An aspartate in a surface loop, lying near the acidic side chains of a helix, is the most distinctive residue of this site. The target was the Activator of Hsp90 ATPase homologue 1/2-like C-terminal domain-containing protein from Actinomycetes, possibly a single domain of it, and the binder was an 85-residue helical minibinder.

Target sequence: MDTTIDREIVISRVIDAAPALVFEAFTTVQHLSRWWGPDGFTTTTRSFEFRVGGEWEFVMHGPDGTDYPEWIVWTDIVAPERIVMLHGEHRDDPEAFESHLTFVPDGDRTRIEMRTVFPTPELRDRAIERHGALEGGRQTLDNLAVHVAEMAIARGER

Starting binder sequence: SRERALEAVALARELRQFSWQIVMALRRNRDRGGDEESERRLREELREQALEMFERAMRAARGMPFLEDLIERAYGRAMRAARAR

This is the structural model for those sequences.
Amino acid sequence: MDTTIDREIVISRVIDAAPALVFEAFTTVQHLSRWWGPDGFTTTTRSFEFRVGGEWEFVMHGPDGTDYPEWIVWTDIVAPERIVMLHGEHRDDPEAFESHLTFVPDGDRTRIEMRTVFPTPELRDRAIERHGALEGGRQTLDNLAVHVAEMAIARGER
Amino acid sequence: SRERALEAVALARELRQFSWQIVMALRRNRDRGGDEESERRLREELREQALEMFERAMRAARGMPFLEDLIERAYGRAMRAARAR
């Protein structure tokens, strides 16, 4: 029995592109800034380095003008199969959560799974109830799908 | 064609953003002292705009199932945002 089930959220979807292309959408700030976040959010990046132990320091700007400081550490990268990140509001945030992204081939397409593990069930429940993490996560993966579709079209790959 | 596909992507993004334009338009109307009738009329106008955007986007995306799905999700969200309280 998985002992983290009461403190995790799992969201998945199928994206109409091969795993390498979907994975590429995470590898530069130029990509991430076009799709990261729920509908209506934008980002401003302070620093970005995509490598194990590298960080992404940024601010998410909500559609109502609220700013959310964000800090991510890339803790594992296995291209094009997997990314693991530690995600908090600031460096060394004790409430940071882990996001495990897998890019599983599904024919010519990709099933992306985002499994987010919170330090406690209370923090998971708070993210769902106060921050709309389920719908927000779904929107984020939909925005990824839109961006990846654009990437594929621009390269003549459909 | 490639141009039609890129147009469909752009329209899909526009419709996804429209949900928040609806929320902000409704907030602005209330902040100006709008009554229930003015809000109802604004919601109807916003739903009509969402439908027009949806139809345009779906025409551009015809035959592209993943884009059609994304456009349908965006339209659903816009309609929920414009729904009467």

All structures and binding outcomes described here were calculated, and none was measured. A script chose each edit and applied it to the current lead, the best design up to that point.

The starting binder used its first and third helices. Both lay against the target helix spanning Glu135 to Ala154, and the first also reached the target loops bearing Asp39, Gly40 and Pro63. Each chain has an arginine at position 13, so these are labelled by chain throughout.

## Round 1: Val9Ala

Val9, in the binder's first helix, rested against target Glu150. With alanine in its place, computed binding went down sharply. No reliable bound arrangement emerged, leaving no new contacts to inspect. The two lost methyl groups may have helped seat the binder on the target helix.

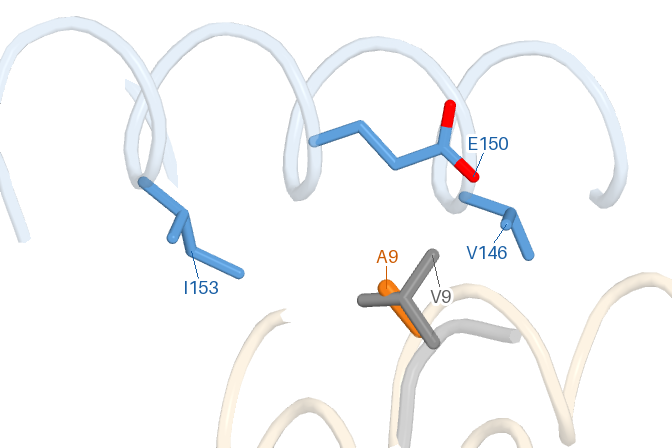
Val9Ala near target Val146, Glu150 and Ile153, with the old side chain gray, the new one orange and target residues blue. Only one of the repeated predictions is pictured each time, with dashes for its possible hydrogen bonds; the text goes by what most predictions agree on, which may be fewer bonds.

## Round 2: Leu70Ser

This edit shortened a third-helix leucine that covered target Ala145 and Val146. The variant came out about level in the prediction and was not kept. Ser70 formed a hydrogen bond to target Arg13, which perhaps made up for the lost nonpolar contact.

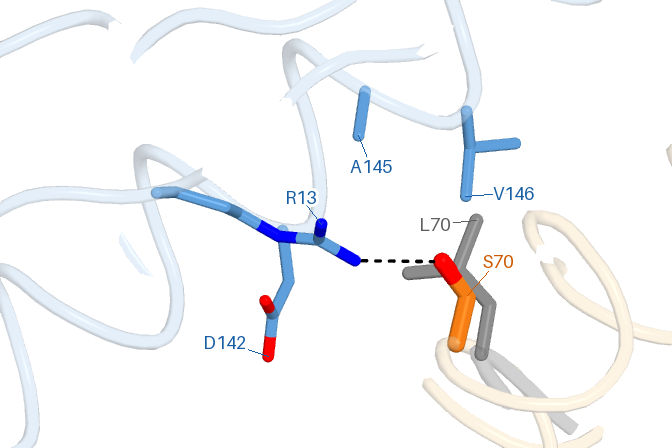
Leu70Ser with target Arg13, Asp142, Ala145 and Val146.

## Round 3: Arg16Glu

Binder Arg16, in the first helix, formed salt bridges with target Asp39 and Asp142 and a hydrogen bond to Asn143. Reversing its charge left the modelled interaction essentially unchanged, and the starting design remained the current lead. Glu16 sat close to the like-charged Asp39, while binder Arg80 gained a salt bridge with target Glu135. That new pair may have compensated, or the arginine may have contributed less than its contacts implied.

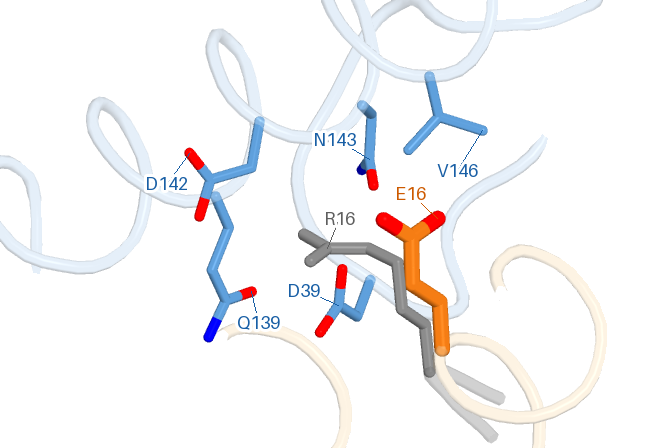
Arg16Glu with target Asp39, Gln139, Asp142, Asn143 and Val146.

## Round 4: Arg2Trp

Near the binder's N-terminus, Arg2 lay against target Ala154 and hydrogen-bonded to its backbone. The tryptophan variant underperformed badly in silico. It could not be placed on the target with confidence, possibly because a rigid ring cannot reach that backbone as a long, flexible arginine can.

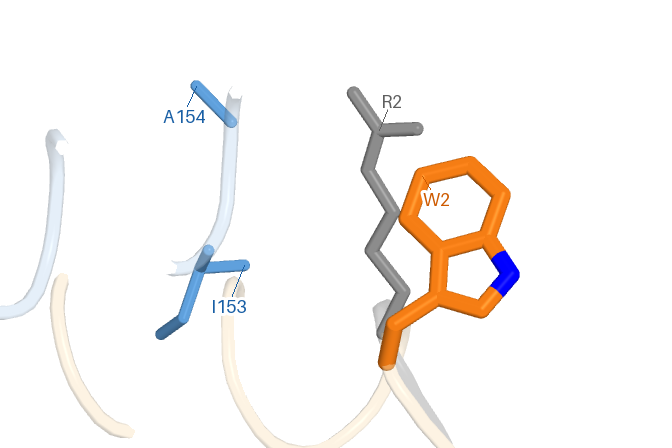
Arg2Trp beside target Ile153 and Ala154.

## Round 5: Arg77Lys

Arg77, in the binder's third helix, paired with target Asp39 and leaned on Gln139. Computed binding held steady with lysine, so the edit was dropped. Lys77 kept the salt bridge but not the Gln139 contact, and binder Gln17 gained a hydrogen bond to the backbone of target Gly40. The two flexible cations appeared largely interchangeable here.

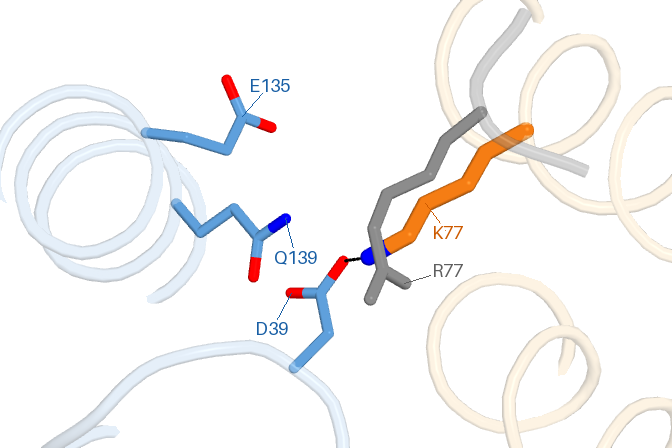
Arg77Lys with target Asp39, Glu135 and Gln139.

## Round 6: Arg13Glu

Binder Arg13, in the first helix, touched target Val146 and formed a salt bridge with Glu150, although it also lay near the positive Arg34. On changing it to glutamate, the modelled interaction got much weaker. No dependable complex was obtained. Losing the partner for Glu150, and putting an acid beside it, probably outweighed any relief of repulsion from Arg34.

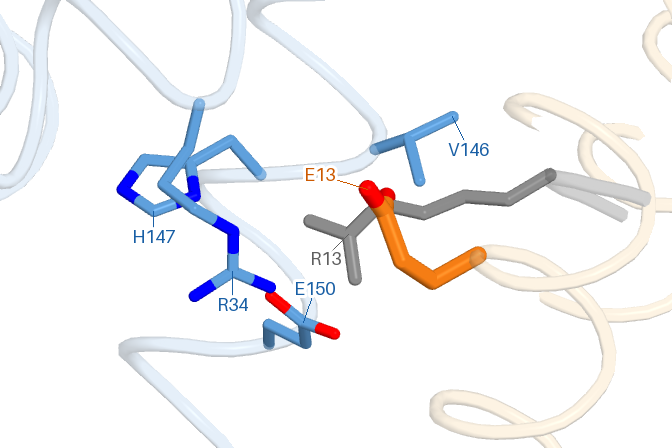
Binder Arg13Glu with target Arg34, Val146, His147 and Glu150.

## Round 7: Arg2Leu

Leucine replaced the binder arginine that touched target Ala154 and bonded to its backbone. This design came out far behind in the prediction, and its placement was uncertain. Since an aromatic and an aliphatic residue fared alike, nonpolar bulk seemed a poor substitute for arginine's reach and hydrogen bonding.

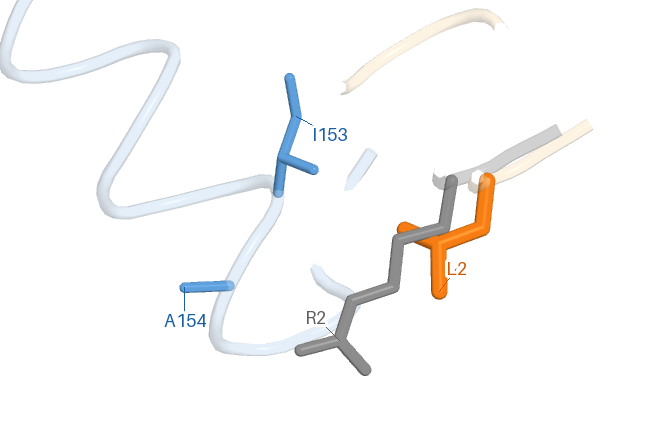
Arg2Leu beside target Ile153 and Ala154.

## Round 8: Arg77His

Histidine was substituted for binder Arg77, which bridged to target Asp39 and contacted Gln139. The variant outperformed the starting design in silico and became the current lead. His77 hydrogen-bonded to target Glu135 and Asp142 in place of the old salt bridge. A compact ring with polar nitrogens may have fitted among these acids better than the longer arginine or lysine.

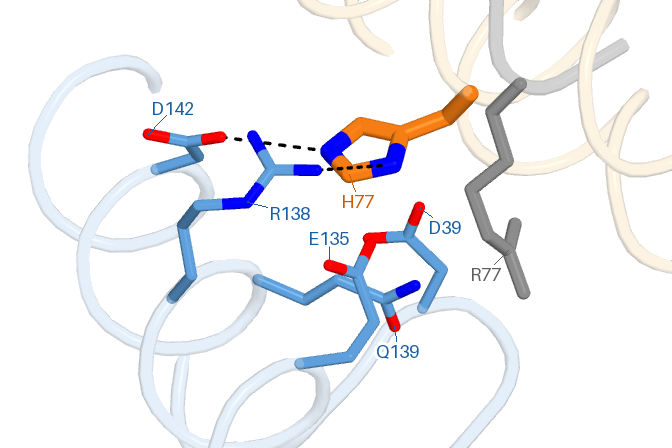
Arg77His with target Asp39, Glu135, Arg138, Gln139 and Asp142.

## Round 9: Trp20Phe

Trp20, in the binder's first helix, lay across target Asp39, Gly40 and Pro63 and donated a hydrogen bond to the Asp39 backbone. Phenylalanine sent computed binding steeply down. Phe20 still touched Gly40 and Pro63 but no longer engaged Asp39. Binder Arg16, Met24 and Arg27 picked up contacts with the target's Gln139 backbone, Pro63 and Asp64, respectively, yet these apparently could not replace the larger indole ring and its NH group.

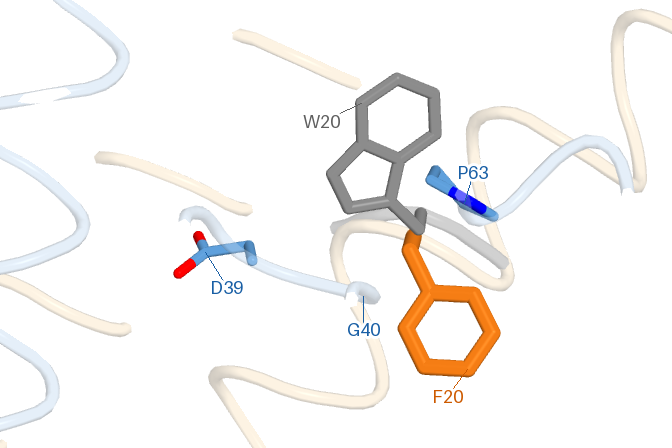
Trp20Phe with target Asp39, Gly40 and Pro63.

## Round 10: Arg13Leu

In the current lead, binder Arg13 still paired with target Glu150 and sat near Arg34. A leucine there underperformed by a wide margin in silico, and no convincing binding geometry was found. Leucine is uncharged and favors helices, which suggested that losing the arginine was costly even without an added acid.

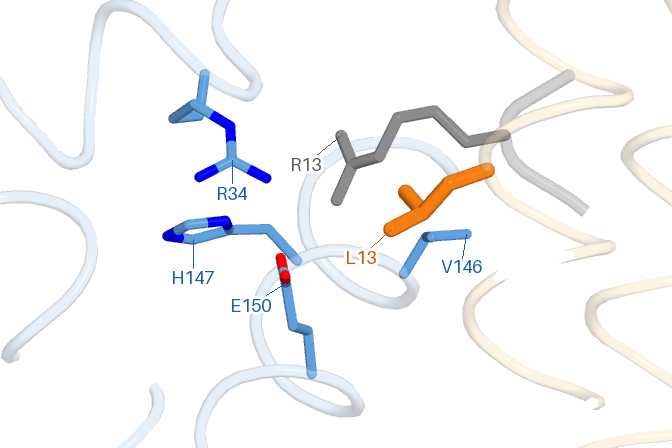
Binder Arg13Leu with target Arg34, Val146, His147 and Glu150.

## Round 11: Arg13Ile

The same binder arginine, partner of target Glu150 and neighbor of Arg34, was changed to isoleucine. The modelled interaction became far weaker, again without a trustworthy complex. Glutamate, leucine and isoleucine all lack a positive charge, so the missing salt bridge was the simplest shared explanation.

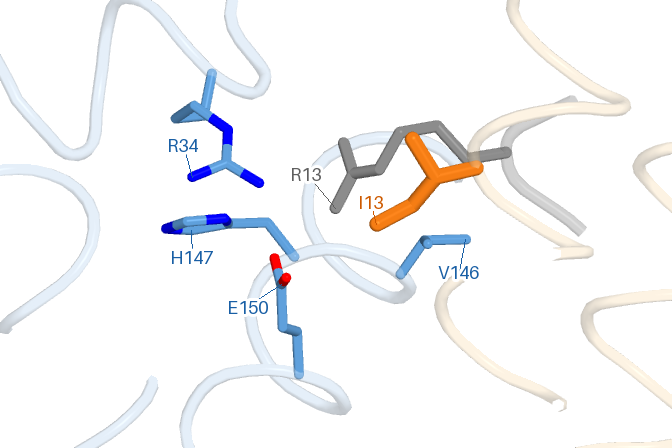
Binder Arg13Ile with target Arg34, Val146, His147 and Glu150.

## Round 12: Leu6Trp

Leu6, early in the binder's first helix, made a nonpolar contact with target Ile153. Enlarging it to tryptophan put the design well behind in the prediction. Trp6 touched both Ile153 and Ala154, and binder Val9 now met Ile153, but binder Arg16 no longer rested against target Asp39. The bulky ring may have nudged the helix out of its preferred position.

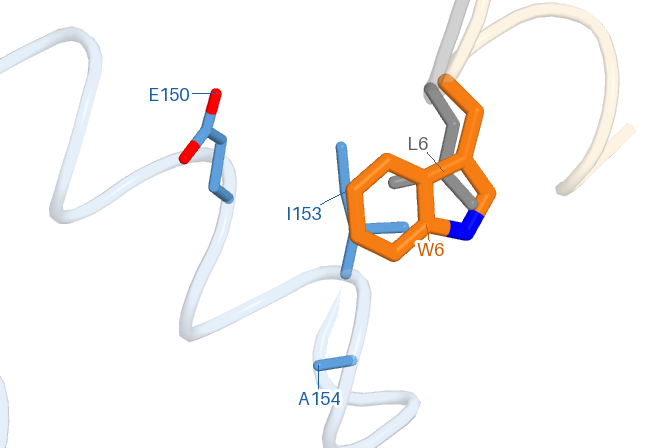
Leu6Trp with target Glu150, Ile153 and Ala154.

## Round 13: His77Phe

Binder His77, hydrogen-bonded to target Glu135 and Asp142, was exchanged for phenylalanine. Computed binding went down, and histidine was retained. Phe77 lay against Glu135 and Gln139 but had no polar atoms to offer the acids. This suggested that histidine's nitrogens mattered as well as its ring shape.

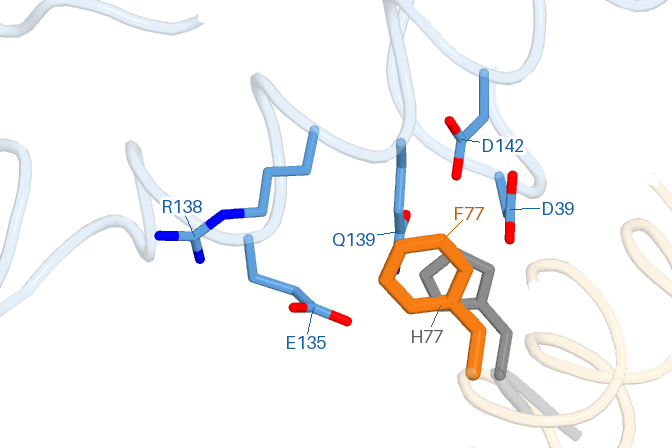
His77Phe with target Asp39, Glu135, Arg138, Gln139 and Asp142.

## Round 14: Leu6Val

Valine replaced the binder leucine resting on target Ile153. In silico, the variant greatly underperformed the current lead. Val6 only grazed Ile153, while binder Val9 gained a contact with that residue and binder Arg16 bonded to the backbone of target Gln139. Together with the tryptophan result, this pointed to a need for a side chain of about leucine's size, although valine's lower helix preference may also have counted.

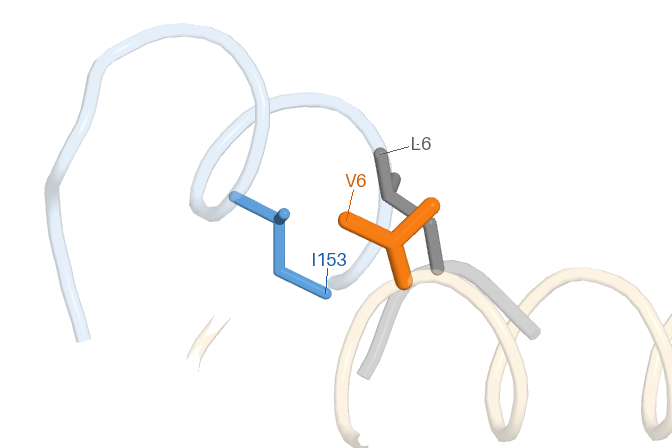
Leu6Val beside target Ile153.

## Round 15: Arg16Gln

Binder Arg16 lay against target Asp39 and Asp142, forming salt bridges with both and a hydrogen bond to Asn143. With glutamine, the modelled interaction got much stronger, and the design, now carrying Gln16 and His77, became the current lead.

Gln16 kept only the bond to Asn143. Elsewhere, binder Ser19 hydrogen-bonded to target Asp39, Arg27 paired with target Asp64, and Arg73 settled against target Asp142. A shorter, neutral side chain probably left room for neighbors to engage the acids. Glutamate, similar in size but repelled by Asp39, had brought no gain, although it was tested before His77 was present.

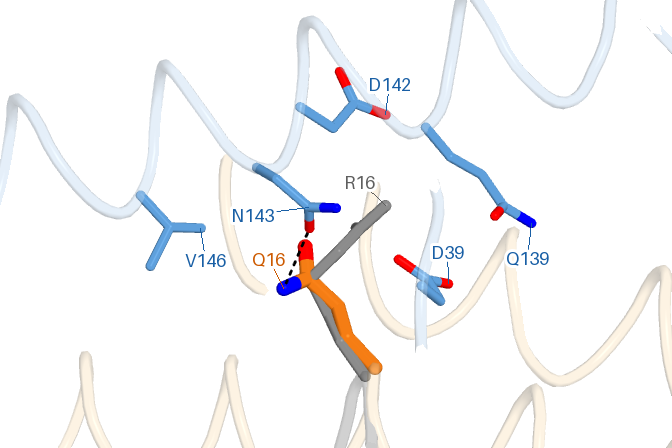
Arg16Gln with target Asp39, Gln139, Asp142, Asn143 and Val146.

## Round 16: Val23Ile

Val23, in the binder's first helix, had no persistent contact with the target. The isoleucine variant finished roughly even in the prediction and was not carried forward. Ile23 made no lasting contact either, so the extra methyl group presumably had little to act on.

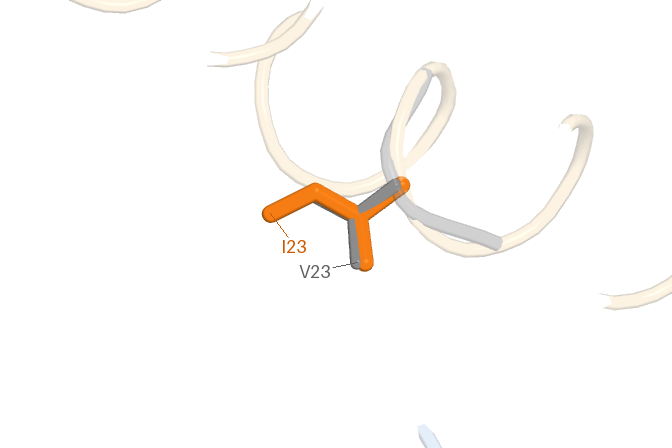
Val23Ile, with no target residue near enough to be drawn.

## Round 17: His77Arg

In the current lead, binder His77 hydrogen-bonded to target Asp39 and Asp142 and also touched Gln139. Restoring arginine drove computed binding far down. Arg77 formed salt bridges with both aspartates and still met Gln139, but binder Ser19 lost its bond to Asp39, Asp69 lost its salt bridge with target Arg13, and Arg73 no longer sat snugly against Asp142. The longer side chain seemed to win its own ion pairs at the expense of the surrounding network.

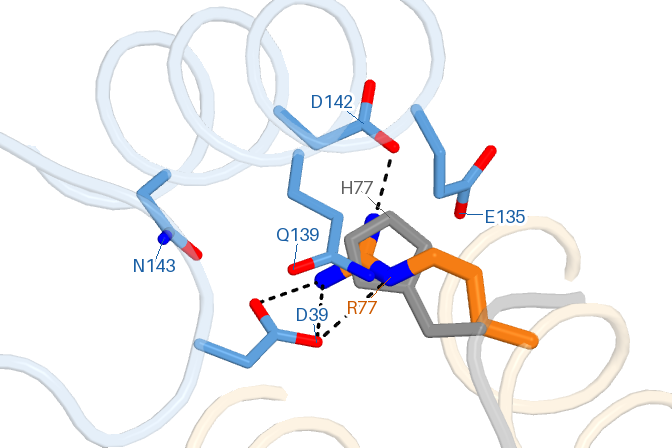
His77Arg with target Asp39, Glu135, Gln139, Asp142 and Asn143.

## The final design

The best design overall was that of round 15, combining Arg16Gln and Arg77His. It came out far ahead of the starting binder in the prediction, with a confidently modelled interface.

Final binder sequence: SRERALEAVALARELQQFSWQIVMALRRNRDRGGDEESERRLREELREQALEMFERAMRAARGMPFLEDLIERAYGHAMRAARAR

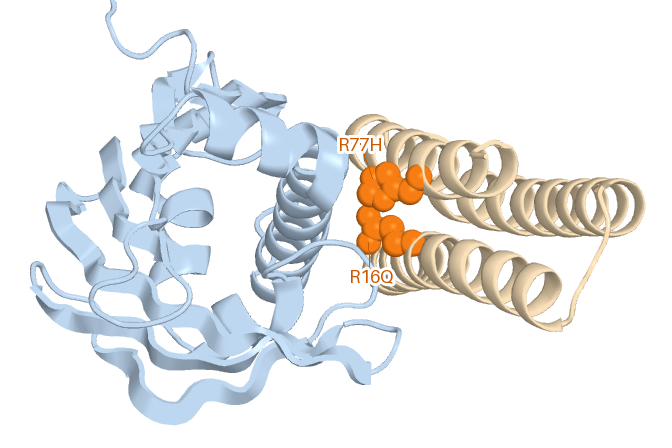
The whole final complex, with the target pale blue, the binder pale orange and the side chains that differ from the start as orange spheres.

## What the predictions favor

Around target Asp39, Asp142 and Asn143, the predictions favor compact hydrogen-bonding side chains: glutamine at binder position 16 and histidine at 77, accompanied by Ser19. Although this patch is acidic, arginine was the poorer choice at both edited positions, and phenylalanine at 77 also fell short.

Elsewhere they favor arginine at binder position 13, opposite target Glu150, leucine at 6 against Ile153, and tryptophan at 20 over Asp39, Gly40 and Pro63. Binder Arg2 and Val9 also seem worth keeping, though their sensitivity is not explained by the final model, where neither was a steady contact. Binder positions 23 and 70 each tolerated the substitution tried. The final salt bridges from binder Arg27, Asp69, Arg73 and Arg80 to target Asp64, Arg13, Asp142 and Glu135, respectively, were never tested directly.

The predictions argue against acidic or nonpolar residues at binder position 13, nonpolar ones at 2, resizing Leu6, and shrinking Val9 or Trp20. They also caution against judging a side chain by its own salt bridges without checking what happens to its neighbors.